The target was a four helix bundle protein from Alistipes sp.

Target sequence: MALTEQLPIYRCALRLTAQVAPLIRNFSKHYKYSLGGRLLDLCLDLPELIFDANSHYDKVPYLEELLRRLQRLRMLFNVCLDQRELSERQYAPVAMTLDEIGRQATAWRDKFGRESRQRAEQRAAYVESRIEQIVREMVAERLDGLGETDRDKQ

Starting minibinder sequence: SIYGRILDKAVEYQEAVQAGEPAEEILREIRELMREARKNPGKPKIRILYDVVKEMMPGSEVVEVLEEAEAELSQ

Predicted complex (target, then binder):
Amino acid sequence: MALTEQLPIYRCALRLTAQVAPLIRNFSKHYKYSLGGRLLDLCLDLPELIFDANSHYDKVPYLEELLRRLQRLRMLFNVCLDQRELSERQYAPVAMTLDEIGRQATAWRDKFGRESRQRAEQRAAYVESRIEQIVREMVAERLDGLGETDRDKQ
Amino acid sequence: SIYGRILDKAVEYQEAVQAGEPAEEILREIRELMREARKNPGKPKIRILYDVVKEMMPGSEVVEVLEEAEAELSQ
Repeated sequence: MALTEQLPIYRCALRLTAQVAPLIRNFSKHYKYSLGGRLLDLCLDLPELIFDANSHYDKVPYLEELLRRLQRLRMLFNVCLDQRELSERQYAPVAMTLDEIGRQATAWRDKFGRESRQRAEQRAAYVESRIEQIVREMVAERLDGLGETDRDKQ
Repeated sequence: SIYGRILDKAVEYQEAVQAGEPAEEILREIRELMREARKNPGKPKIRILYDVVKEMMPGSEVVEVLEEAEAELSQ
């Protein structure tokens, strides 16, 4: 099991934060500690959610919250663009990083979901097979009591 | 939050150093904010802050300040 700091998605979230922090310093005083502060806090939340996902068996709640936080970030960045606190040129690399984190989080959630479903299906198939074997043994035992032999079964 | 404020101050520190300006007061402010942050121990948040700052400015004195604080929380 990999340490969180070694995960590509964790390092990607660190990169996002590193891209955003210098941009916030250029915000006007009106927005720097309100909207800017909100953006920094949301960025710092992402690595924490990744740590939580890596530390728990059921990863889905943490990865879904991570995806929700990415959408909130996109929405707030759109406000920054509308208020001209951020240019589209400045946002472009941030948007690319947000998209990369989103792709990795989705892939991780989907991989976990597939593996969990496969294990449940394998367990169900085993139980079903075991029940079928028991039924066959009960039927064979009853037929032997009626004079049939096991060599005739094929 | 206090972690966002620390990060903002860390960027301010590095900008001052790169411009050749006095930056010792900014570093003192970072230490004060770190002391306040430690009153509400969020070990993942301090570690995350350290990782971000190390990524942004690996040779900076701020990294050493944050590294010391992170080590104290492990004790």

All structures and outcomes were computed rather than measured, with each effect drawn from a comparison of predicted interfaces.

The starting design served as the template for p.Asp8Asn, in binder helix 1, where Asp8 formed a salt bridge with target Arg25. Under this mutation, predicted affinity hardly moved, and the template was kept. Asn8 only grazed target Arg25, Tyr33 and Leu40, so the bridge seemed dispensable, perhaps because binder Glu12 and Glu15 also paired with that arginine.

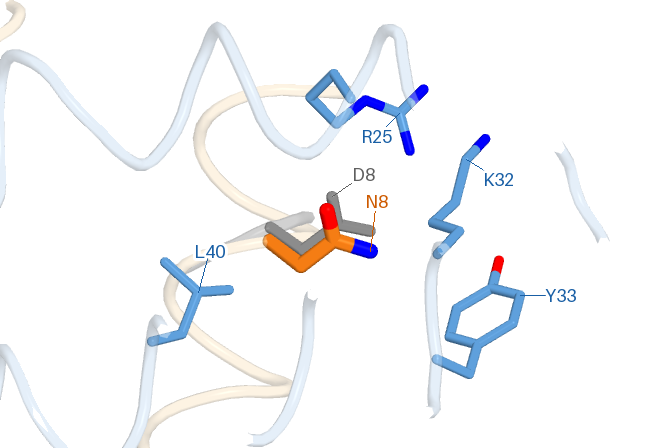
The p.Asp8Asn site, with the old side chain gray, the new one orange, and target Arg25, Lys32, Tyr33 and Leu40 blue. Each close-up shows one of several predicted models, with close polar atoms joined by dashes; the description keeps to bonds found in a majority of the models.

In helix 4, p.Ala71Glu replaced a residue with no lasting target contact. Benchmarked against the template, the variant ranked about equally for predicted binding and was set aside. Glu71 did not engage the target either, which probably explained the result.

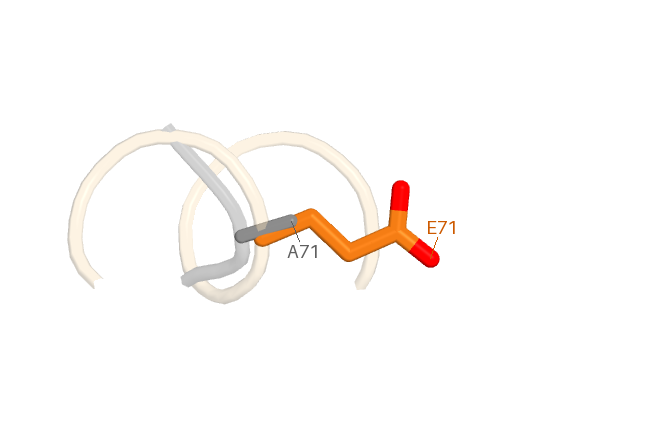
The p.Ala71Glu site, with no target residue near enough to draw.

The mutation p.Val11Phe enlarged a helix 1 residue that rested against target Ala21 and Arg25. This variant was predicted to bind far less avidly than the template. Phe11 also reached target Pro22, but binder Met56 lost that contact and binder Glu12 lost its bridge to target Arg25. The ring may have displaced its neighbours, outweighing new contacts made by binder Leu7 and Asp8.

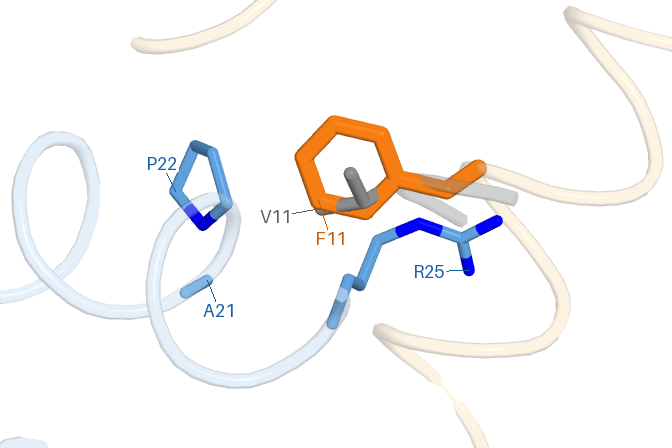
Binder p.Val11Phe beside target Ala21, Pro22 and Arg25.

With p.Val11Trp, the same valine gave way to a still larger ring. For this variant, modelled affinity declined steeply. Trp11 touched target Ala21, Pro22 and Arg25, while binder Ser1, Leu7 and Glu12 each lost an interaction. Both aromatic results suggested too little room here, and Val11 stayed.

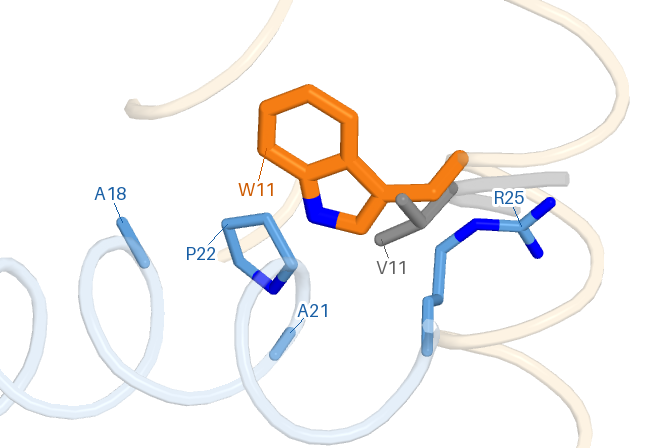
Binder p.Val11Trp beside target Ala18, Ala21, Pro22 and Arg25.

In helix 3, p.Glu55Met removed a salt bridge to target Arg11. The change helped predicted binding, and the variant became the template. Met55 lay against target Leu14 and Arg15, where covering nonpolar surface was probably worth more than the ion pair.

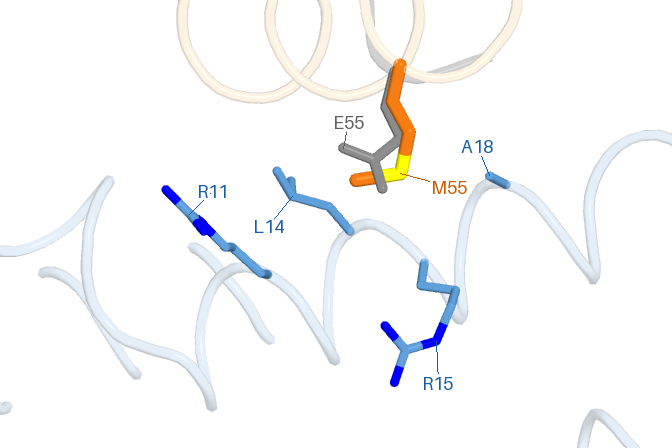
Binder p.Glu55Met with target Arg11, Leu14, Arg15 and Ala18.

The mutation p.Ile48Met altered a helix 3 residue seated on target Pro47 and Glu48. Under it, computed affinity moved sharply downward. Met48 added target Tyr10 and Phe51 to those contacts, but packing was lost between binder Lys45 and target Leu44, and between binder Asp51 and target Tyr10. The shorter, branched isoleucine apparently suited its neighbours better and was retained.

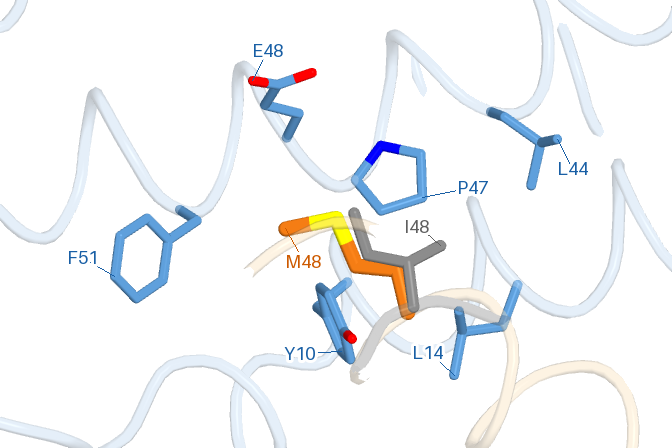
Binder p.Ile48Met among target Tyr10, Leu44, Pro47, Glu48 and Phe51.

One turn along, p.Asp51Glu lengthened a residue that touched target Tyr10 and Leu14 and hydrogen-bonded to the tyrosine. Against the template, the variant ranked about level for predicted binding and was not adopted. Glu51 preserved those interactions, and binder Val52 gained target Ala18, although the acid's closeness to target Glu5 may have offset any benefit.

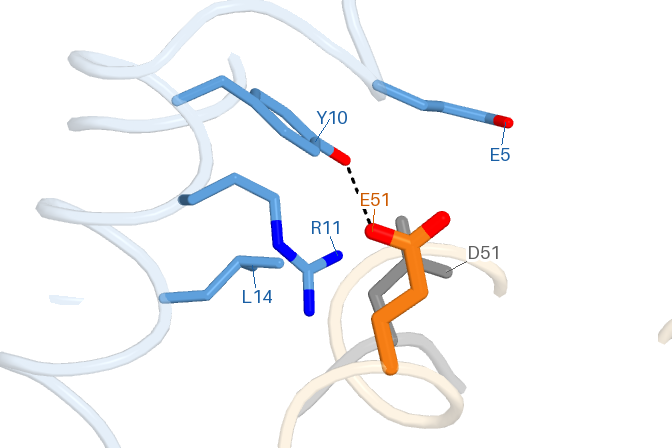
Binder p.Asp51Glu with target Glu5, Tyr10, Arg11 and Leu14.

Also in helix 3, p.Met56Asp replaced a methionine that covered target Ala18 and Pro22. This variant was expected to bind much less avidly than the template and was dropped. It could not be placed reliably on the target. A short, charged side chain was probably a poor match for this nonpolar patch.

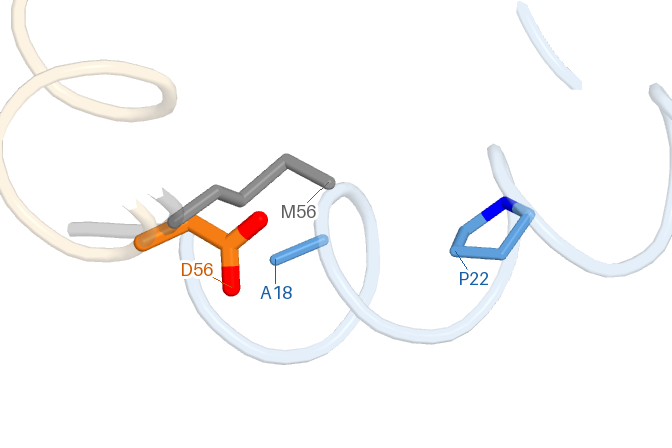
Binder p.Met56Asp with target Ala18 and Pro22.

Near the start of helix 3, p.Pro44Arg replaced a proline that only brushed target Glu48. For this variant, predicted affinity improved, making it the new template. Arg44 stretched along target Glu48 and Phe51, forming a salt bridge with target Asp52 and a hydrogen bond with target Ser55. Its length and positive charge appeared to suit this acidic region.

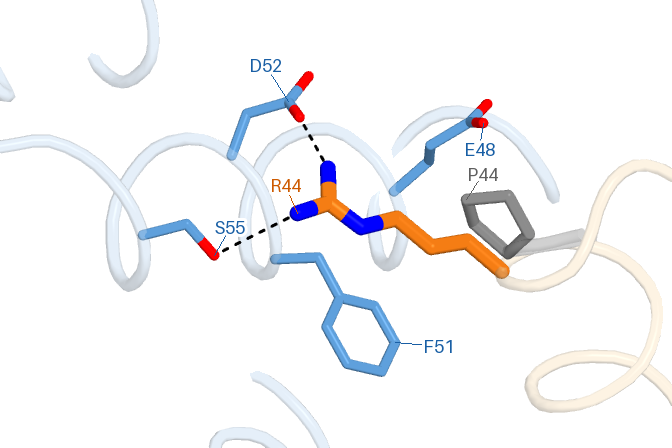
Binder p.Pro44Arg with target Glu48, Phe51, Asp52 and Ser55.

The mutation p.Asp51Leu removed the acid that touched target Leu14 and hydrogen-bonded to target Tyr10. The change was roughly neutral for modelled binding, so the template stood. Leu51 leaned on target Glu5 and Leu14, and binder Val52 reached target Ala18. These contacts may have balanced the loss of others with target Tyr10, Phe51 and Ser55, made by binder positions 51, 48 and 44 respectively.

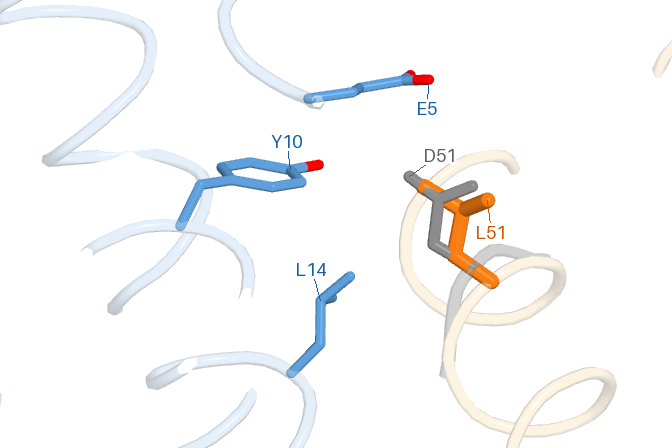
Binder p.Asp51Leu with target Glu5, Tyr10 and Leu14.

One variant combined p.Val11Phe, p.Arg44Lys, p.Ile48Glu and p.Met55Glu. Among their contacts, the old residues had engaged target Arg25, Asp52, Pro47 and Leu14, respectively. Under these mutations, predicted affinity fell far below the template's. No dependable binding geometry emerged. Phe11 had already fared badly alone and Glu55 reversed an earlier gain, but the blame could not be apportioned, and none was kept.

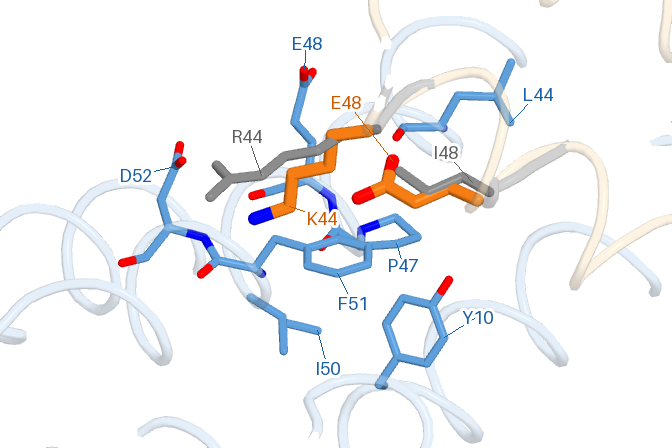
Binder p.Ile48Glu and p.Arg44Lys laid onto the template's pose, near target Leu44, Pro47, Glu48, Phe51 and Asp52.

Another joined p.Gly4Tyr and p.Leu7Gln in helix 1 with p.Val52Tyr and p.Met55Phe in helix 3. Binder Gly4 had skimmed target Leu40, Asp41 and Leu44, and binder Leu7 had met target Ala21. The helix 3 pair had covered target Leu14, Arg15 and Thr17. Benchmarked against the template, the variant ranked far lower for predicted binding and was discarded. Its placement was uncertain, so contacts offered no explanation, though three new rings could have crowded the interface.

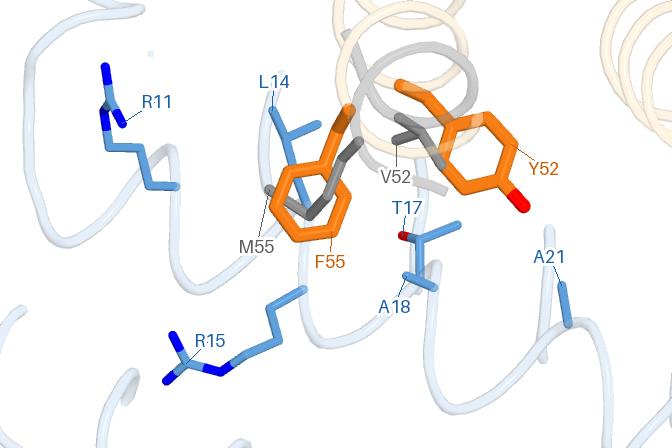
Binder p.Met55Phe and p.Val52Tyr near target Leu14, Arg15, Thr17 and Ala18.

The mutations p.Ser1Val, p.Leu7Val, p.Ile48Leu and p.Leu49Phe also came together. The binder's N-terminal Ser1 had hydrogen-bonded to target Asp41, while the other three had nonpolar contacts including target Ala21, Pro47 and Leu44, respectively. This variant was predicted to bind far less avidly than the template, which was retained. No reliable complex was obtained. Reshaping several packing residues may have spoiled the fit, even though all remained hydrophobic.

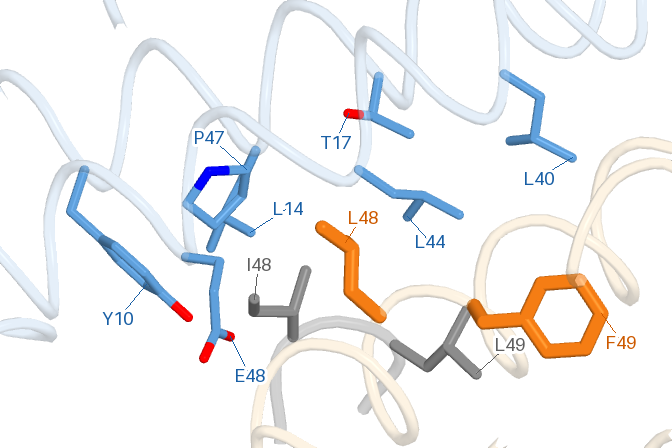
Binder p.Ile48Leu and p.Leu49Phe near target Tyr10, Leu40, Leu44, Pro47 and Glu48.

The next variant carried p.Gly4Ser, p.Met34Leu, p.Gly42Asp and p.Asp51Leu. In the binder, Gly4 had scarcely reached the target, Met34 in helix 2 and Gly42 in a loop had no persistent contact, and Asp51 had engaged target Tyr10 and Leu14. For this combination, computed affinity improved, and all four mutations entered the template. Ser4 nestled against target Leu40 and hydrogen-bonded to target Asp41, while Leu51 again met target Glu5 and Leu14. Leu34 made no steady contact, and Asp42 sat near the like charge of target Glu48. Since Leu51 alone had been neutral, Ser4 was a plausible contributor, but no variant isolated it.

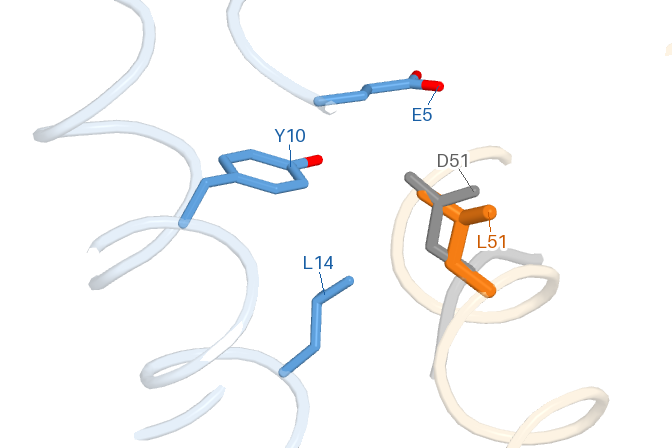
The p.Asp51Leu site in the combined variant, with target Glu5, Tyr10 and Leu14.

That template received p.Ser1Asp, p.Ser4Ala, p.Arg44Lys and p.Ile48Glu. Both serines had hydrogen-bonded to target Asp41, Arg44 had engaged target Phe51 and Asp52, and Ile48 had rested on target Pro47. Together the changes hurt predicted binding severely and were not kept. Lys44 still bridged to target Asp52, but Asp1 and Ala4 made no hydrogen bonds to target Asp41, and binder Glu48 lay against target Leu44 and Pro47. Lost bonds, repulsion between acids and a charge on nonpolar surface could each have contributed.

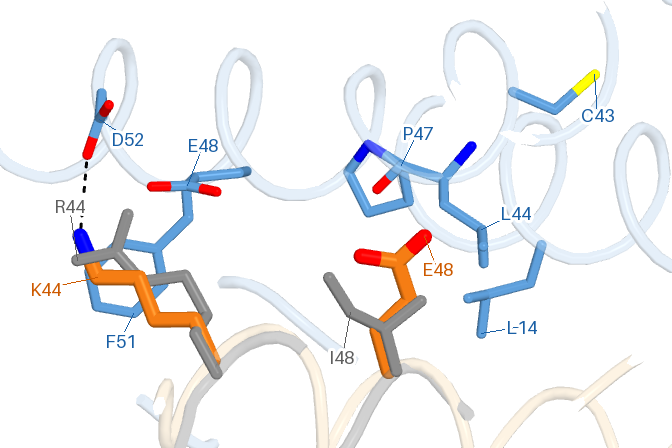
Binder p.Ile48Glu and p.Arg44Lys with target Leu44, Pro47, Glu48, Phe51 and Asp52.

The single mutation p.Ser1Ala trimmed a residue that bonded to target Asp41 through both backbone and side chain. Under it, modelled affinity barely shifted, leaving the template unchanged. Ala1 kept the backbone bond, suggesting that the hydroxyl added little.

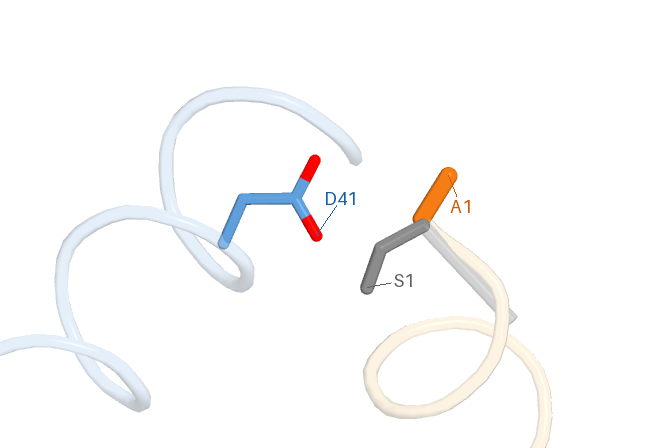
Binder p.Ser1Ala beside target Asp41.

With p.Ser1Asp alone, the same partner of target Asp41 became an acid. Compared with the template, this variant ranked about equally for predicted binding and was not adopted. Asp1 lost both hydrogen bonds and sat near a like charge, perhaps tolerated because chain ends are flexible. The earlier combination's large drop therefore probably involved its other mutations.

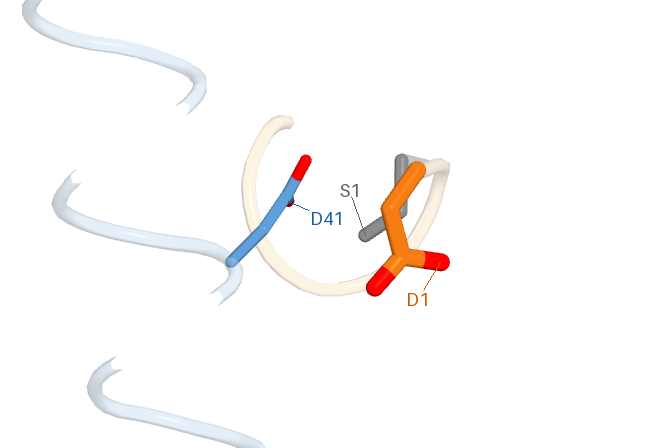
Binder p.Ser1Asp beside target Asp41.

The best design carried p.Gly4Ser, p.Met34Leu, p.Gly42Asp, p.Pro44Arg, p.Asp51Leu and p.Glu55Met. It was predicted to bind far better than the starting design, through a confidently modelled interface.

Final sequence: SIYSRILDKAVEYQEAVQAGEPAEEILREIRELLREARKNPDKRKIRILYLVVKMMMPGSEVVEVLEEAEAELSQ

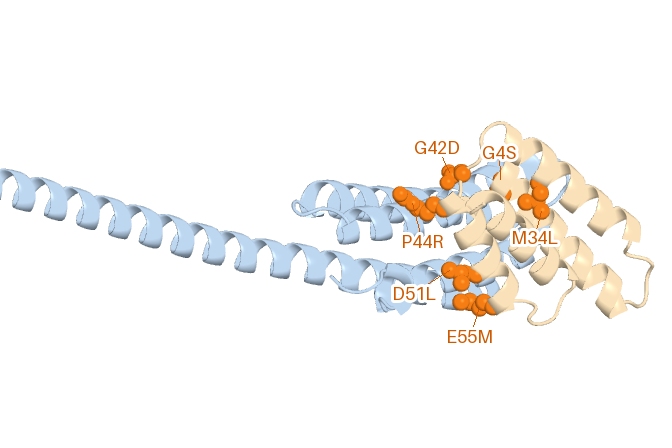
The final complex, with the target pale blue, the binder pale orange and the mutated side chains as orange spheres.

Overall, the predictions favored a binder with a largely nonpolar face on helix 3: methionines at 55 and 56 over target Leu14, Ala18 and Pro22, and isoleucine at 48 against target Pro47. They also favored arginine at 44, reaching target Phe51 and Asp52. On helix 1, they preferred a compact valine at 11, near the acids pairing with target Arg25, and possibly serine at 4, facing target Asp41. Binder positions 1, 8, 51 and 71 tolerated the single mutations tried. The choices to avoid were aromatic rings at 11, methionine at 48 and aspartate at 56. Glutamate at 48 and rings at 4, 49, 52 and 55 were also suspect, though tested only in combinations.